# Side-chain substitutions in a minibinder against a DUF2383 domain-containing protein

Target sequence: MSYPEYQADLQRIHESEVYGRAVFDTAARLTRHRGRKAKWLALKALEEQTLQRYLDYMAQTGQSVIEPTGWALKGRAEGAALAAMPWRLAMTLVRNATGPFQEKFLRLKEHAKEEERAFFAYVYAHEKALEAFAEKELARDPDSLKAVESLLAG

Starting binder sequence: VDDDDDSDEVFALLDEVFEGEDPADLEAAKAAFKASNRLRKRFGGEFNPFDGFFDALAETLKEYLRENKQ

Folding the sequences together gives this model.
């Protein structure tokens, strides 16, 4: 993995967490169904946790944090759309959106040094948890938040 | 103020998806999609459409219709 590819993939983590937090925060605020609102809030909590772990990782490694301009605005607009959509369409969108992020974050995990492995494995697991949540919602599985809650617990 | 062909396709698919739903929800979804597109224009290349829920919206809408609305 080249250093420019590593830098771009690393910045993509920051972008995805700022964006995802905004998406799920907005969707939660606009969703009136209490059960669905709680699910959006759980996803938001995971985005917040992962953003904090990213910031901690960058500080620990002495790397400069670049603010991902405009991604929060994009997330707010698209979160409002998700709240207006039928639930199954919203879940299909969540499932399908994880693919490009999974590809990049798996590459980071596979090239991680021993000291970096835990963080990049966590970032990859974050995306897998979002996919698992959406897949289980589409399957009407009542344990849909299991992977998300496992990551939130530790 | 010329929408591209992808926007027209998306609106037609949204009409199908929201058939039988509250018309206000359809209008909200259309308004939010328009707002997202305006943000892409305002920020230029920084908002790569590959990086969001609407990256392949038309294809996702078609998938949803095949599975949920026959």
């Amino acid at each position: 993995m080249s250093y420019p590819e590593y830098q771009a993939d690393l910045q993509r983590i920051h972008e995805s967490e700022v964006y995802g937090r905004a998406v799920f925060d907005t969707a939660a605020r606009l969703t009136r169904h209490r059960g669905r609102k709680a699910k959006w809030l759980a996803l938001k909590a995971l985005e917040e946790q992962t953003l904090q772990r990213y910031l901690d990782y960058m500080a620990q490694t002495g790397q400069s944090v670049i603010e991902p301009t405009g991604w929060a605005l994009k997330g707010r607009a698209e979160g409002a759309a998700l709240a207006a959509m039928p639930w199954r369409l919203a879940m299909t969108l969540v499932r399908n959106a994880t693919g490009p992020f999974q590809e990049k974050f798996l590459r980071l995990k596979e090239h991680a040094k021993e000291e970096e492995r835990a963080f990049f494995a966590y970032v990859y697991a974050h995306e897998k948890a979002l996919e698992a949540f959406a897949e289980k919602e589409l399957a009407r599985d009542p344990d849909s938040l299991k992977a998300v809650e496992s990551l939130l617990a530790g | 103020v010329d929408d591209d062909d992808d926007s027209d396709e998306v609106f037609a698919l949204l009409d199908e998806v929201f058939e039988g739903e509250d018309p206000a929800d359809l209008e909200a979804a259309k308004a939010a999609f328009k707002a997202s597109n305006r943000l892409r224009k305002r920020f230029g290349g920084e908002f790569n459409p590959f990086d969001g829920f609407f990256d392949a919206l038309a294809e996702t809408l078609k998938e949803y219709l095949r599975e949920n609305k026959q």

Every structure described here, and every gain, loss or tie, is a computational estimate rather than a measurement.

## Ala28→Glu + Phe43→Tyr

The Ala28→Glu + Phe43→Tyr variant, modelled in complex with the target, appeared to bind more weakly than the starting design. In binder helix 2, Glu28 rested against target Ala84, which alanine had only grazed. Tyr43, in a loop, kept phenylalanine's contact with target Gly70 and also reached Thr69. The added contact did not explain the loss, and neither substitution could be singled out.

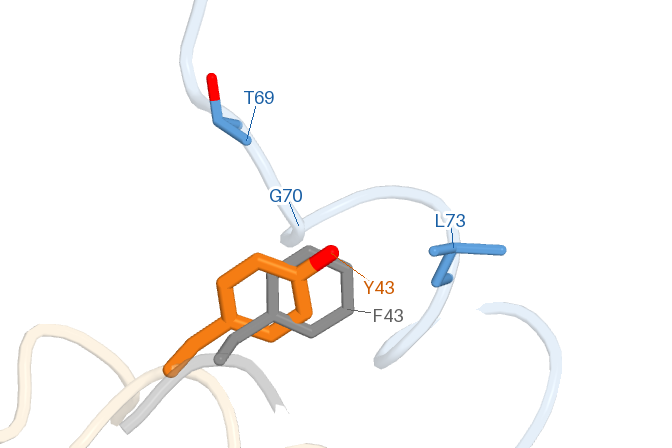
Phe43→Tyr beside target Thr69, Gly70 and Leu73, with the old side chain gray, the new one orange and target residues blue. Here and below, any dashes link polar atoms that lie close in one sampled model; the text goes by what most predictions agree on, which may be fewer bonds.

## Asp25→Tyr

Within the binder, Asp25→Tyr sharply decreased predicted affinity. Asp25, in helix 2, had only brushed target Ala84, and with tyrosine the complex could not be modelled reliably. A bulky ring may have been hard to accommodate at this edge of the interface.

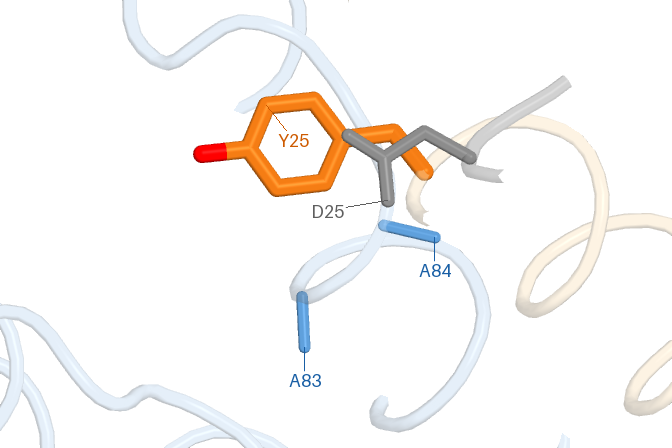
Asp25→Tyr near target Ala83 and Ala84.

## Asn68→Tyr

Calculations indicated that Asn68→Tyr was roughly neutral toward complex formation. Asn68, in binder helix 4, had hydrogen-bonded to target Arg88, whereas tyrosine lay against Arg88 and Leu138. The new packing plausibly offset the lost bond. The starting design was retained.

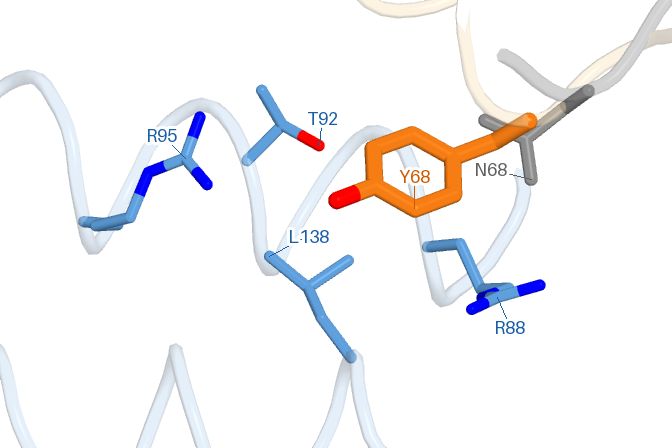
Asn68→Tyr with target Arg88, Thr92, Arg95 and Leu138.

## Ala29→Gly

Under Ala29→Gly, computed affinity fell steeply. Ala29, in binder helix 2, had made only glancing contact with target Ala84, yet the glycine variant had no dependable binding geometry. Glycine favors helices much less than alanine does, so the cost may have lain in the binder's own fold.

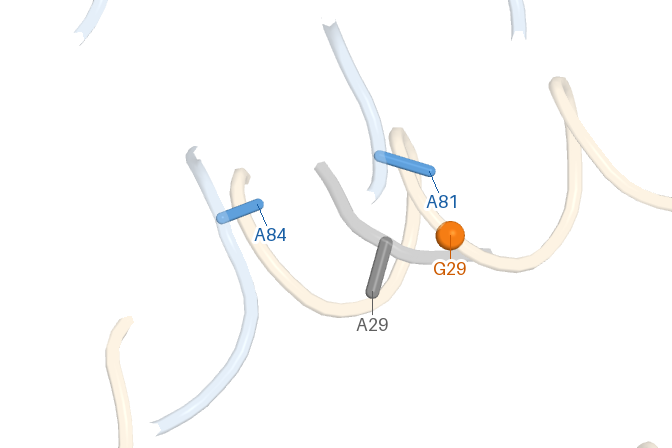
Ala29→Gly opposite target Ala81 and Ala84.

## Asp25→Glu

In the Asp25→Glu variant, predicted recognition of the target was poorer. Binder residue 25 kept its charge and its faint contact with target Ala84, so the contacts offered no explanation. Taken with the tyrosine result, this suggested that the position suited a short side chain.

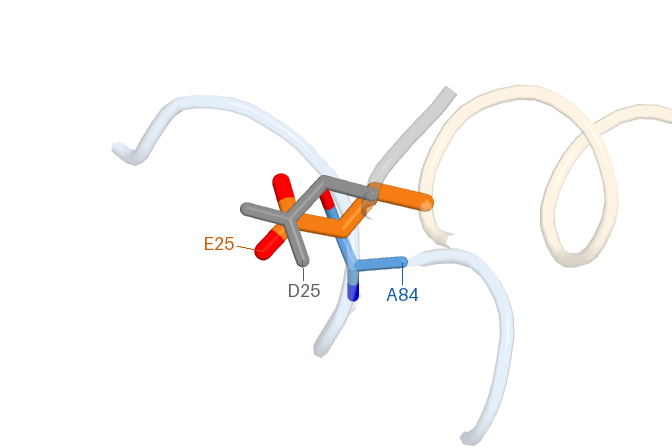
Asp25→Glu next to target Ala84.

## Leu39→Asn

With Leu39→Asn swapped in, the design was expected to be a far weaker binder. Leu39, in binder helix 2, had nestled against target Leu73, and asparagine left the placement of the binder uncertain. A polar amide was presumably a poor replacement in a contact between hydrocarbon side chains.

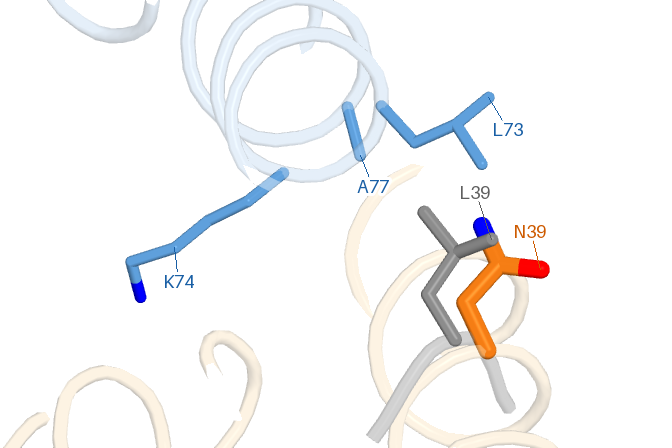
Leu39→Asn facing target Leu73, Lys74 and Ala77.

## Val17→Ala

The modelled Val17→Ala variant seemed a stronger binder and became the best design so far. Val17, in binder helix 1, had pressed on target Pro86, while alanine only skimmed Pro86 and Leu89. Elsewhere, binder Phe53 gained a backbone hydrogen bond to target Glu78. The smaller side chain may have let the binder settle more favorably.

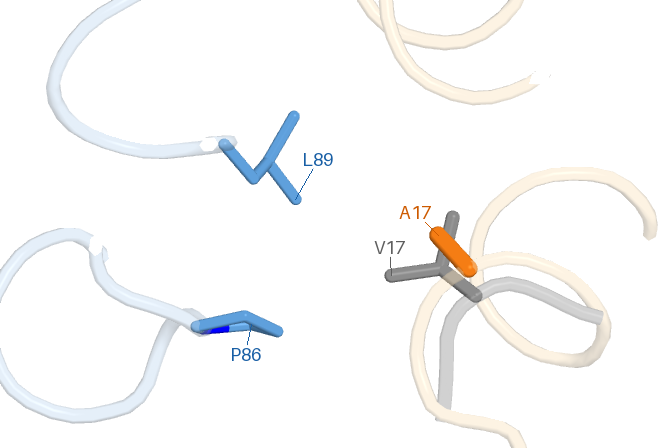
Val17→Ala beside target Pro86 and Leu89.

## Leu39→Ile + Glu46→Val

Together, Leu39→Ile + Glu46→Val increased predicted affinity, and both were carried forward. Binder residue 39 lay against target Leu73 and Lys74 before and after; unlike asparagine, isoleucine kept the contact hydrophobic. Residue 46, in binder helix 3, made no persistent target contact as either glutamate or valine. The contacts therefore revealed neither the cause of the gain nor the substitution responsible.

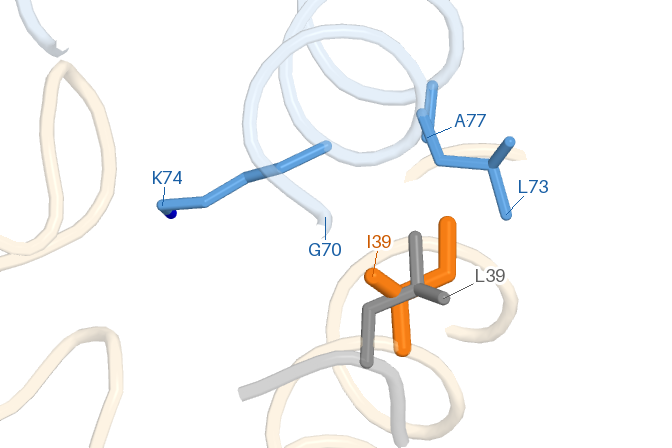
Leu39→Ile among target Gly70, Leu73, Lys74 and Ala77.

## Ala17→Phe + Gly52→Met + Leu57→Tyr

By calculation, Ala17→Phe + Gly52→Met + Leu57→Tyr strongly disfavored complex formation relative to the best design so far. Binder Ala17 had lightly touched target Pro86 and Leu89. In binder helix 4, Gly52 had grazed target Tyr19, Lys74 and Glu78, and Leu57 had leaned on Leu93. No credible complex emerged afterward. Every substitution added bulk, making crowding a reasonable inference, though its location was unknown.

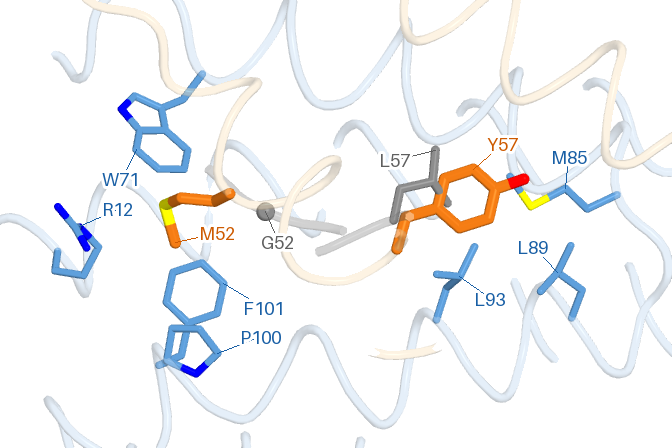
Leu57→Tyr and Gly52→Met with target Trp71, Met85, Leu89, Leu93, Pro100 and Phe101.

## Phe18→His + Phe50→Leu + Phe53→Trp

Under Phe18→His + Phe50→Leu + Phe53→Trp, computed affinity went down. In binder helix 1, Phe18 had covered target Ala84, Met85 and Pro86; histidine kept Pro86 and hydrogen-bonded to the Ala84 backbone. In a binder loop, Leu50 lost phenylalanine's slight contact with target Trp71.

Phe53, in binder helix 4, had sat among target Tyr19, Val23, Phe24, Leu82, Leu93, Val94 and Ala97, with a backbone hydrogen bond to Tyr19. Tryptophan lay against Glu78 instead, perhaps too large for that hydrophobic pocket. Binder Phe54 also parted from target Met85. Lost nonpolar packing was a likely cause, but could not be assigned to one substitution.

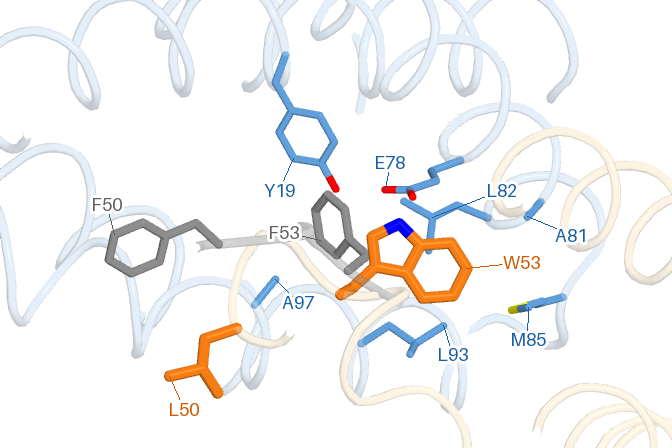
Phe53→Trp and Phe50→Leu with target Tyr19, Glu78, Leu82, Met85, Leu93 and Ala97.

## Leu57→Ile

In the Leu57→Ile variant, predicted recognition was essentially intact. Binder Leu57 had rested on target Leu93, whereas isoleucine touched Met85 and Leu93 only lightly. A hydrophobic side chain of the same size was apparently adequate here, but the substitution was not kept.

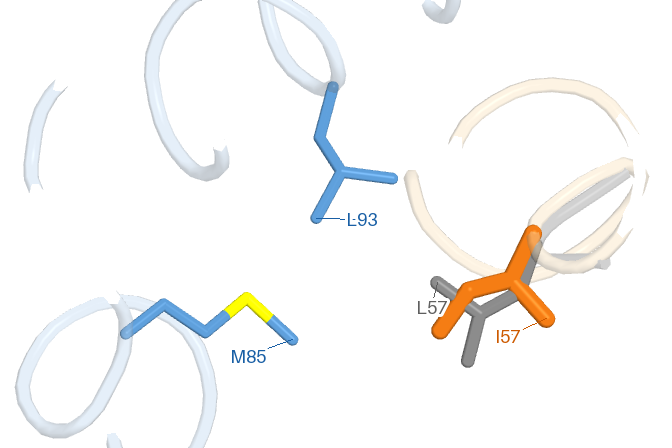
Leu57→Ile near target Met85 and Leu93.

## Phe18→Gln

Swapping in Phe18→Gln gave a weaker predicted binder. Like histidine, glutamine at binder position 18 hydrogen-bonded to the backbone of target Ala84 and kept Pro86, but gave up packing against Ala84 and Met85. Binder Ala29 gained contact with Met85. These new interactions apparently could not replace a broad aromatic face on a nonpolar patch.

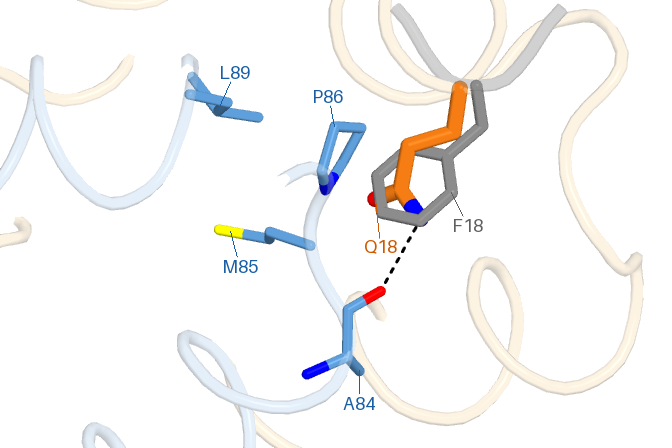
Phe18→Gln against target Ala84, Met85, Pro86 and Leu89.

## Asp51→Met

Modelled with the target, the Asp51→Met variant seemed little different as a binder and was not carried forward. Asp51, in a binder loop, had formed a salt bridge with target Arg12 in the starting design, but by this stage only brushed Tyr19 and Lys74. Methionine reached target Ser16, Trp71 and Phe101, while binder Asn48 met target Arg12. Why the extra packing brought no benefit was unclear.

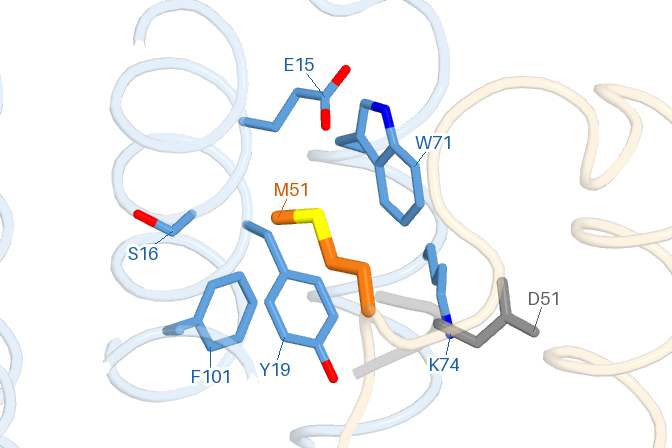
Asp51→Met among target Ser16, Tyr19, Trp71, Lys74 and Phe101.

## Phe18→Val + Asn68→Val

The paired changes Phe18→Val + Asn68→Val greatly decreased predicted affinity, leaving no trustworthy model of the complex. Valine was probably too short to cover target Ala84, Met85 and Pro86 as binder Phe18 had. At binder position 68, it could neither supply asparagine's hydrogen bond to target Arg88 nor match tyrosine's reach. Either substitution, or both, could have been responsible.

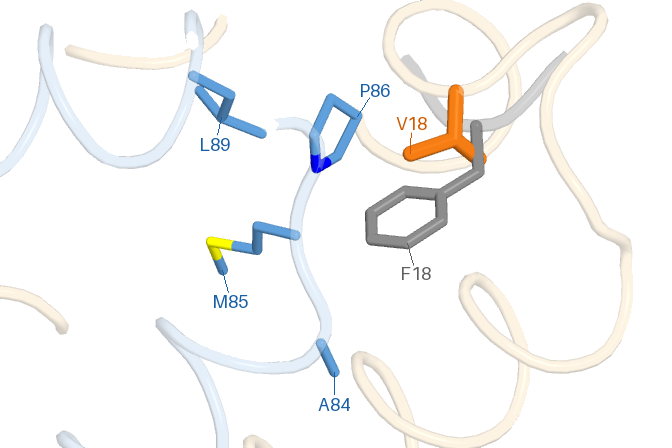
Phe18→Val opposite target Ala84, Met85, Pro86 and Leu89.

## Gly52→Pro

Calculations indicated that Gly52→Pro favored complex formation, making this variant the best design so far. Binder Gly52 had only skimmed target Tyr19, Lys74 and Glu78, whereas proline settled against Pro100 and Phe101. Its compact ring may have supplied nonpolar contact while stiffening the backbone leading into helix 4.

The neighbors shifted too. Binder Asp51 formed a salt bridge with target Lys74, although this brought it near the like-charged Glu78. Binder Phe53 gained packing against target Glu78 but lost its contacts with Tyr19 and Val23, including the backbone hydrogen bond to Tyr19.

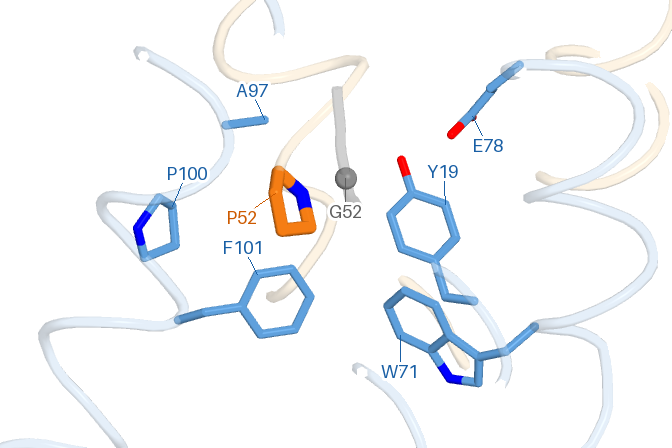
Gly52→Pro with target Tyr19, Trp71, Glu78, Ala97, Pro100 and Phe101.

## Asp8→Ala + Asn48→Lys + Glu59→Pro

Under Asp8→Ala + Asn48→Lys + Glu59→Pro, computed affinity went up, and all three were kept. These positions, in binder helices 1, 3 and 4 respectively, made no lasting target contact before or after. Elsewhere, binder Ser36 gained a hydrogen bond to target Lys74, and binder Phe53 gained packing against target Leu82. The effect was presumably indirect, through the binder's shape or reduced negative charge, and no single substitution could be credited.

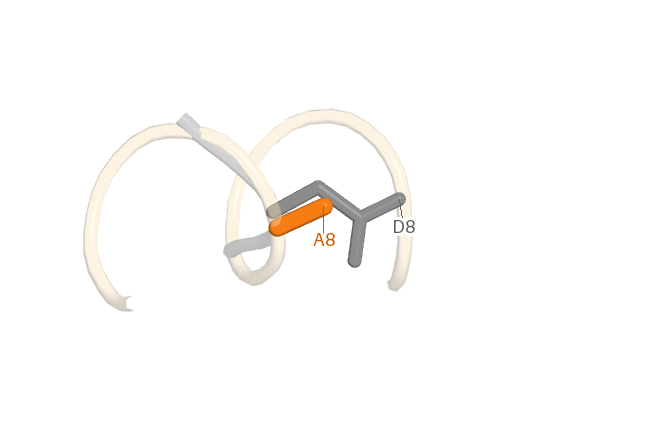
Asp8→Ala, with no target residue close enough to be drawn.

## The resulting design

The best design overall carried Asp8→Ala + Val17→Ala + Leu39→Ile + Glu46→Val + Asn48→Lys + Gly52→Pro + Glu59→Pro. It was predicted to bind far better than the starting design, with a confidently modelled interface.

Final binder sequence: VDDDDDSAEVFALLDEAFEGEDPADLEAAKAAFKASNRIRKRFGGVFKPFDPFFDALAPTLKEYLRENKQ

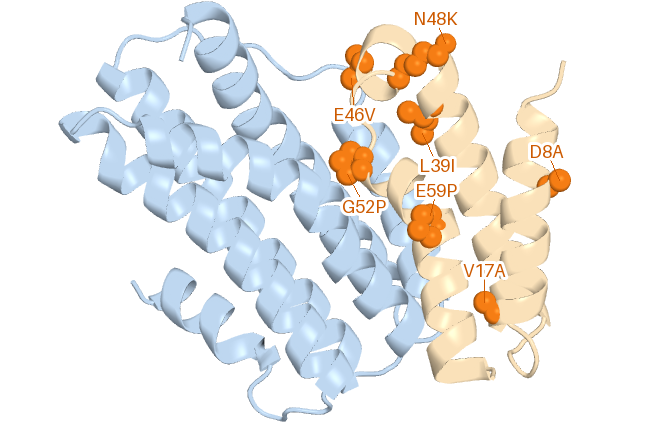
The whole final complex, with the target pale blue, the binder pale orange and side chains that differ from the start as orange spheres.

## What this target wants from a binder

The predictions favored nonpolar coverage of the target: an aromatic ring at binder position 18 over Ala84, Met85 and Pro86, an aliphatic side chain at 39 against Leu73 and Lys74, and proline at 52 against Pro100 and Phe101. In the final model, binder Phe53 met target Glu78, Leu82 and Leu93. Binder Phe43, Val46, Phe47 and Phe50 lined the target stretch from Thr69 to Lys74, and binder Leu61 and Tyr64 covered target Leu89.

Polar partners completed the modelled interface, though most were not tested individually. Binder Ser36 bonded to target Lys74 and Glu78, Asp51 to Lys74, Thr60 to Asn96, Glu63 to Arg95 and Asn96, and Asn68 to Arg88. Some latitude was predicted at binder positions 51, 57 and 68.

The predictions also favored small side chains at binder positions 17 and 25, and argued against polar replacements at 18 or 39 and glycine at 29. Tryptophan at 53 and combined enlargement of 17, 52 and 57 were suspect, though seen only in grouped substitutions. Additional contact alone did not guarantee a better predicted binder.